Minibinder design against the TcdB toxin N-terminal helical domain-containing protein

The target was the TcdB toxin N-terminal helical domain-containing protein from Escherichia coli.

Target sequence: MSPKDKKLIKILKDEIRTYISLPEKNSRKGIESLKNQASILEKLRADVSPVVQDNISEIISSLHSEYKSLKVEIDKKFM

Starting minibinder: HNGLVAKPAVLPRLPPDDETVRLVAAVEKAVKDFREKGGTPKAFAEKVEKIFKDAGARILSADPDDDLKAYRVVLPSGNRLLFVFPIDPKKNQ

Here is the predicted structure of the unmutated complex.
Amino acid sequence: MSPKDKKLIKILKDEIRTYISLPEKNSRKGIESLKNQASILEKLRADVSPVVQDNISEIISSLHSEYKSLKVEIDKKFM
Amino acid sequence: HNGLVAKPAVLPRLPPDDETVRLVAAVEKAVKDFREKGGTPKAFAEKVEKIFKDAGARILSADPDDDLKAYRVVLPSGNRLLFVFPIDPKKNQ
């Protein structure tokens, strides 16, 4: 894996991990942003090497998992 | 032969508003121009940084690496964005 690929993966992982840790994601706008970020990463995946594609796919899976978890929590608050 | 990825990754923390859309469009135009006309990674970074400043965005962090450019900025609205511009440093020797 090239130094450029390692750095790109690190930057993306760090940004998404930071976002997931922040309370501002716990809103309808924050949940919408999780989906938006996943969509952006889907498009980037088309233009990068296979090893970066695999790592981006892992990040997208984490975003979808966080989206599902938060949607359940927000729906419960409105019971 | 700039090696720039076809489309930069732009990760806004909040859904884009008009301010964000305008900034992203200006940056995407700069990427398109750089891909079509060429240039140096330094000149590209200077143009992008000027675009951020002209939009009132504050640069929170910048990675000027020749292999990869990345900027974290904050807009006047408070929305934070990550811009990532992979630039292949492989030069024809």

All structures and outcomes here were computed, and none was measured.

Step 1 made V5K/R13Y/P15N in the binder. V5 had touched target D47, R13 had paired with target E15 and lain against Y19, and P15 had rested on target K29 and E32. Compared with the starting design, predicted binding was far looser. K5 hydrogen-bonded to the D47 backbone, Y13 traded the salt bridge for a hydrogen bond, and N15 hardly reached the target. Losing the arginine's charge and the proline's packing probably outweighed the gains, which included a bridge from binder R80 to E15.

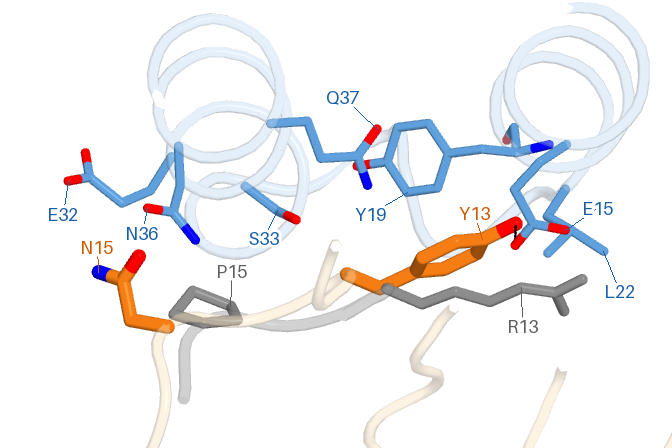
R13Y and P15N near target E15, Y19 and E32, with old side chains gray, new ones orange and target residues blue. Here and below, any dashes link polar atoms that lie close in one sampled model; only those that persist from model to model count as bonds in the text.

Step 2 tried A9I/R13K/A70L. Besides R13, this replaced A9, which touched target L44, and A70, which grazed target I11. The predicted binding outlook was negative. K13 kept the salt bridge, I9 added target L8 and L70 pressed on I11, but binder L11 and P12 lost contacts with target L41 and Q37, respectively. The bulkier residues may have displaced the first strand.

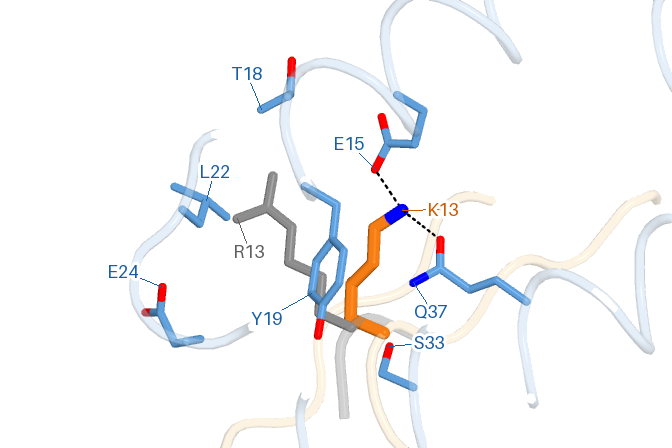
R13K near target E15, Y19 and S33.

Step 3 was V10Y/P12Y/R72K. V10 had skimmed target I40, the P12 backbone had bonded to target S33 and Q37, and R72 had paired with target E15. Binding was expected to decrease sharply. Y10 gained nothing, Y12 lost the S33 bond and K72 scarcely reached E15, suggesting that lysine was too short for that salt bridge.

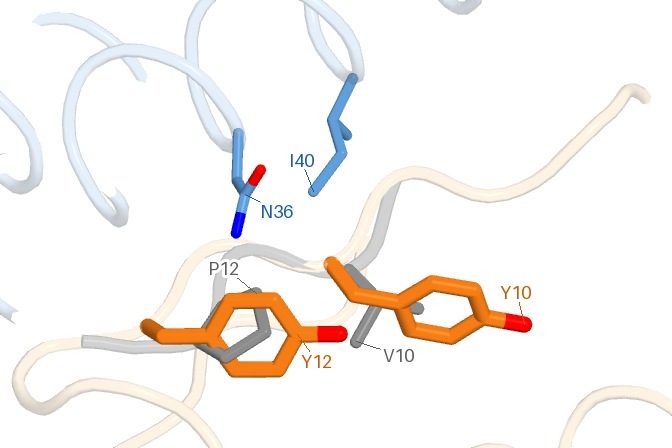
P12Y and V10Y near target N36 and I40.

Step 4 combined A9L/P12V/L82Y, changing the contact with target L44, the backbone link to target S33 and Q37, and a leucine lying against target I11 and E15. The modelled binder was much less sticky. No reliable complex emerged, so contacts could not explain the result.

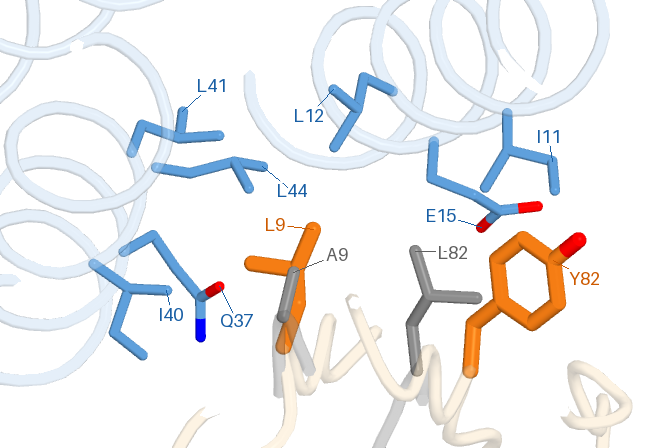
L82Y and A9L near target I11, E15 and L44.

Step 5 made A9L/D65T/P86I. A9 had touched target L44, D65 had paired with target K7, and P86 had brushed target L8. The replacements produced tighter predicted binding, and this became the best design so far. L9 stayed on L44, T65 hydrogen-bonded to K7, and I86 and binder L68 met target K4, with L68 also gaining a backbone bond to K7. A closer fit along this helix may have helped. A9L was evidently tolerable, which cast suspicion on its partners in step 4.

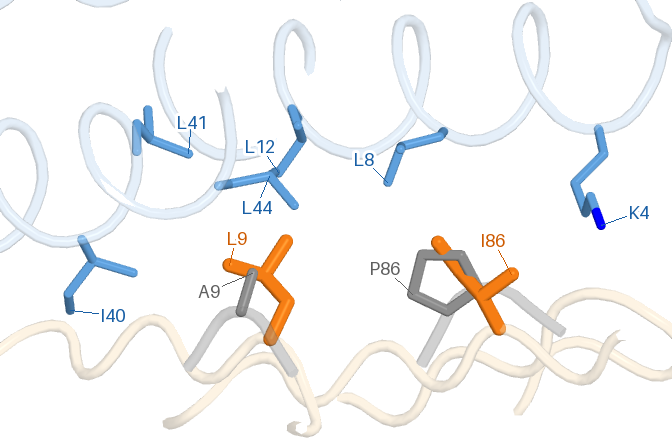
A9L and P86I near target L44, K4 and L8.

Step 6 tried L9Y/L11F/P12A on that design. L9 had touched target L44, L11 had covered target Q37 and I40, and P12 had bonded to Q37. According to the prediction, the binder was about as good at holding the target, and the replacements were not kept. Y9 spread over target I40, K43, L44 and D47, F11 added target L12 and L41, and A12 kept the backbone bond. Binder R13 lost its salt bridge, perhaps cancelling those gains.

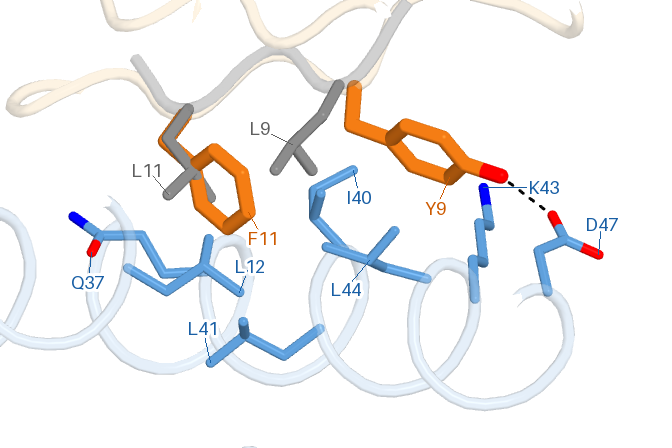
L11F and L9Y near target L12, I40, L44 and D47.

Step 7 was L9D/V10Y/L68M. L9 had sat on target L44, V10 near target I40, and L68 against target K4, K7 and L8. Predicted binding was far looser than for the best design so far. The complex could not be placed with confidence, although a carboxylate beside L44 was a plausible liability.

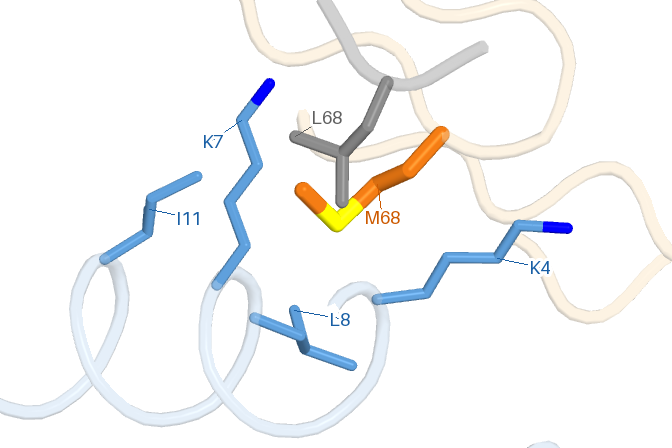
L68M near target K4, K7, L8 and I11.

Step 8 made G3S/R13S/A30L. Only R13 had steadily engaged the target, at E15, Y19 and S33. The outlook for predicted binding was unfavorable. S13 kept the Y19 contact and the backbone bond to S33 but could not pair with E15. Binder R80 formed a bridge there, apparently without making up the loss.

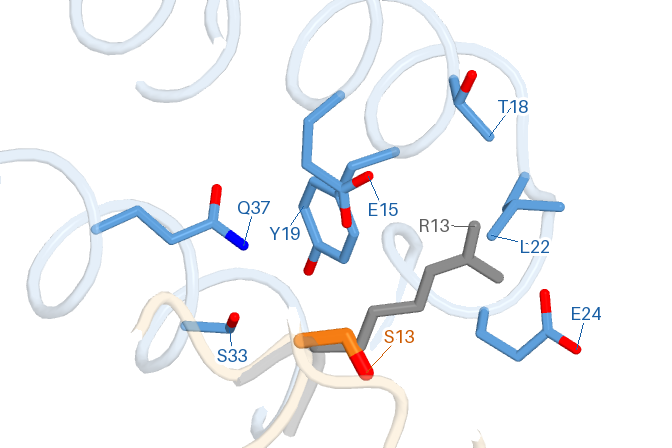
R13S near target E15, Y19 and S33.

Step 9 introduced A6Q/K32A/N79Q at binder positions with no steady target contact. Binding was expected to increase, and all three were carried forward. The new residues also stayed clear of the target, while binder R13 gained a contact with target E24. The contacts explained little, and the effect may have been indirect.

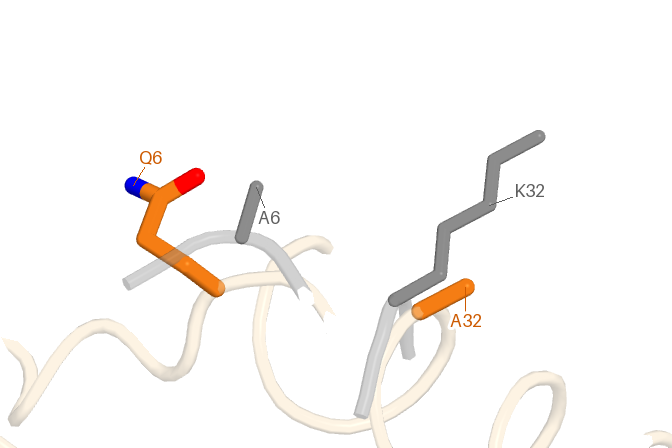
A6Q and K32A, with no target residue close enough to draw.

Step 10 tried T65I/L82F/I86N. T65 had bonded to target K7, L82 had lain against target I11 and E15, and I86 against target K4. This left the modelled binder far less sticky. F82 kept the same partners and N86 bonded to K4, but I65 offered only nonpolar contact and binder D63 lost its salt bridge to K7. Stripping that lysine of polar partners was a likely cost.

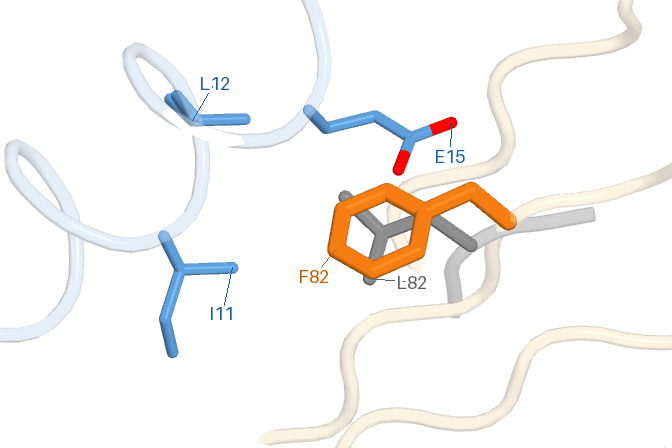
L82F near target I11, L12 and E15.

Step 11 was V10T/P12Q/L82D, replacing residues beside target I40, Q37 and the I11/E15 pair, respectively. It produced much weaker predicted binding. No dependable pose was found. An aspartate between hydrophobic I11 and acidic E15 would be expected to suit neither.

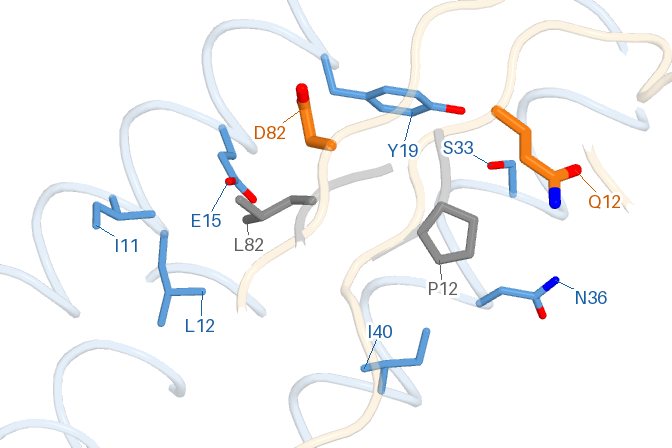
L82D and P12Q near target I11, E15 and I40.

Step 12 made R13L/P15I/D67R. R13 had reached target E15, Y19, L22 and E24, P15 had rested on target K29 and E32, and D67 had touched target K4. The prediction made the binder much worse at holding the target. L13 kept Y19 and L22 but lost both acidic partners, I15 shifted toward target S33 and N36, and binder T65 lost its bond to target K7. The missing salt bridge and the positive R67 beside K4 probably both hurt.

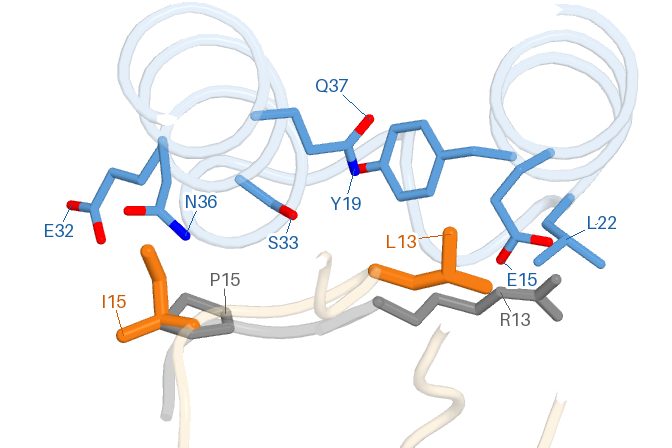
R13L and P15I near target E15, Y19 and E32.

Step 13 tried K7T/P8L/R35N, where none of the old binder residues had a lasting target contact. Predicted binding was tighter, making this the best design so far. T7 hydrogen-bonded to target D47, while L8 and N35 made no steady contact. The new bond may have secured the first strand, though binder L11 lost target L41 and no replacement was tested alone.

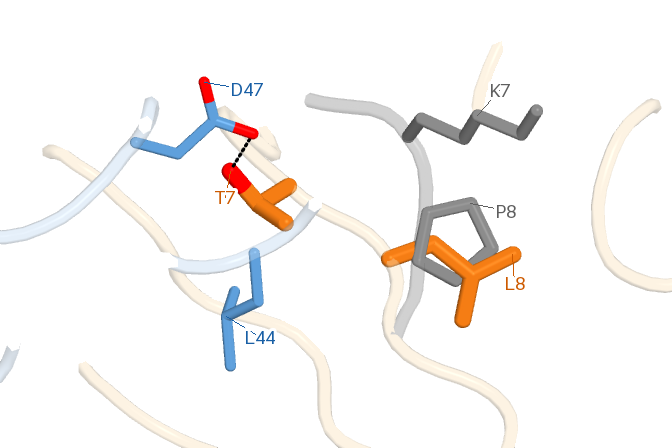
K7T and P8L near target L44 and D47.

Step 14 was L9F/L11V/L14M. L9 had touched target L44, L11 had covered target Q37 and I40, and L14 had grazed target S33. The predicted outlook was strongly negative. F9 reached more hydrophobic residues and M14 met target K29, but V11 lost I40 and binder P12 lost its bond to Q37. Valine was probably too short to fill the leucine's place.

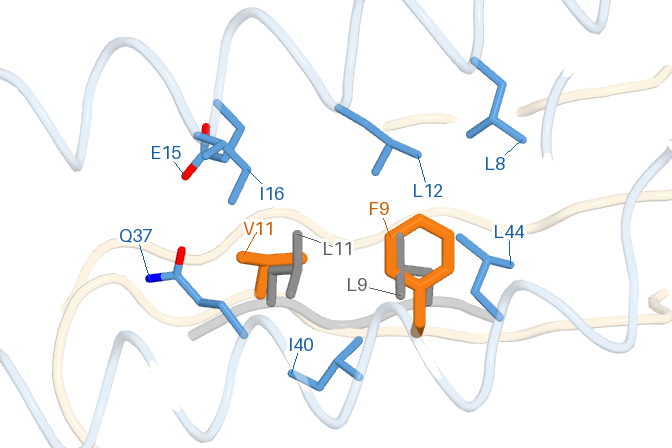
L9F and L11V near target L12, Q37, I40 and L44.

Step 15 made L9Y/P16M/L68V. L9 had lain on target L44, P16 had skimmed target N36, and L68 had touched target K4, K7 and L8. Binding was expected to fall steeply. Y9 kept L44, M16 made no steady contact and V68 lost L8. Binder D63 and T65 released K7, which paired with binder D67 instead. Since Y9 had been tolerated in step 6, the shorter valine seemed a likelier cause.

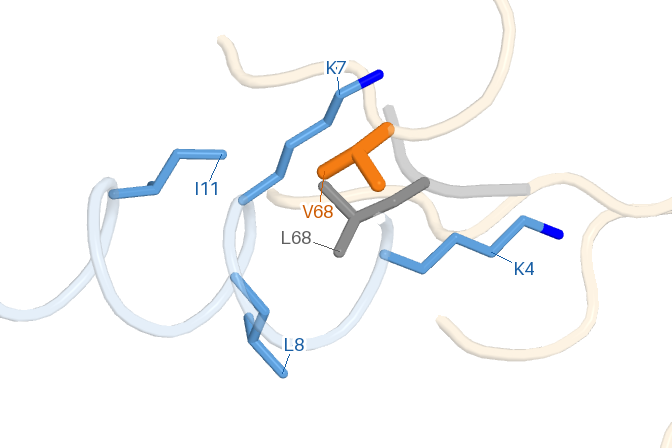
L68V near target K4, K7, L8 and I11.

Step 16 tried L9K/L11Y/P16F, again changing the residues at target L44, Q37/I40 and N36. The variant was modelled as much less sticky. K9 and Y11 only brushed the target, F16 had no steady partner, and binder R13 lost its salt bridge. The added charge and hydroxyl probably suited this largely hydrophobic surface poorly.

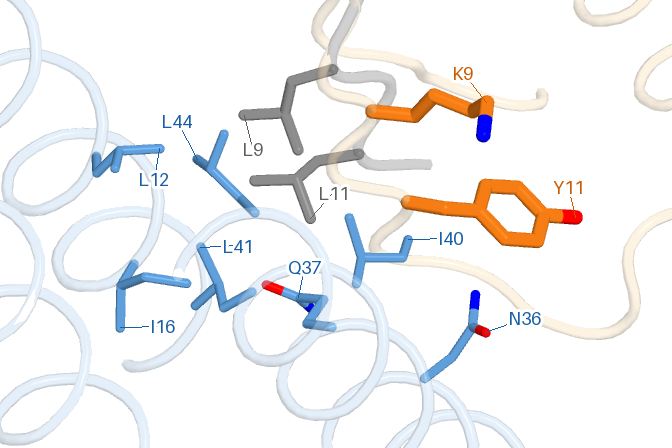
L11Y and L9K near target I40, L41 and L44.

Step 17 introduced A55Q/K69L/F83V, at binder positions lacking steady target contact. It produced tighter predicted binding and was carried forward. The new residues stayed off the target, but binder T7 settled against target D47 and binder D63 gained a backbone bond to target K7. A small adjustment of the binder's sheet could have been responsible.

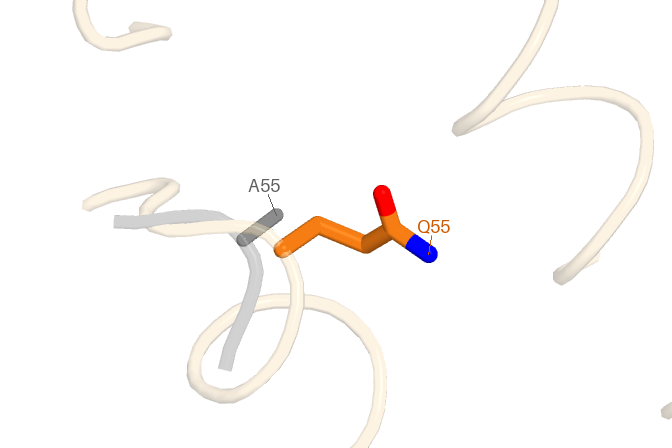
A55Q, with no target residue close enough to draw.

Step 18 was T65Y/D67F/A70L. T65 had bonded to target K7, D67 had touched target K4, and A70 had met target I11. By the prediction, the binder became far worse at holding the target. No trustworthy pose resulted, leaving crowding by the larger side chains as only a guess.

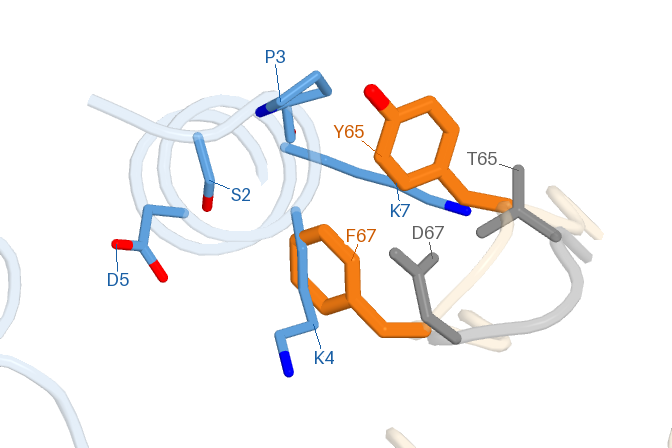
T65Y and D67F near target P3, K4 and K7, with the variant laid onto the earlier design's pose.

The best design overall came from step 17 and held the replacements of steps 5, 9, 13 and 17. It had a confidently modelled interface and was predicted to bind far better than the start.

Final minibinder: HNGLVQTLLVLPRLPPDDETVRLVAAVEKAVADFNEKGGTPKAFAEKVEKIFKDQGARILSADPTDDLLAYRVVLPSGQRLLVVFIIDPKKNQ

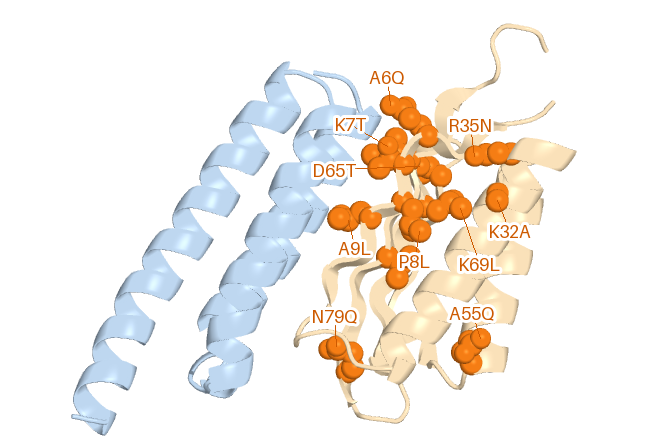
The final complex, with the target pale blue, the binder pale orange and side chains differing from the start as orange spheres.

The predictions favored a binder that met the target's hydrophobic helical surfaces with leucines and its charges with polar partners. Along the first strand, that meant T7 at target D47, L9 at L44, L11 at Q37 and I40, and a compact residue at binder position 12 whose backbone bonded to Q37. Target E15 was best served by binder R13 and R72, with R13 also lying against target Y19 and binder P15 resting on target K29 and E32. Target K7 favored an acid and a small hydrogen-bonding residue, binder D63 and T65. Nearby, binder L68 and I86 covered target K4, while binder A70 and L82 met target I11.

Because replacements always came in groups, the cautions remained inferences. The predictions disfavored charge at binder position 9, valine or tyrosine at 11, anything larger than proline at 12, bulky residues at 65 and 70, and replacing R13, P15, L68, R72 or L82. Aromatic residues at 9 and 11 at best broke even, and extra contacts alone did not ensure better predicted binding.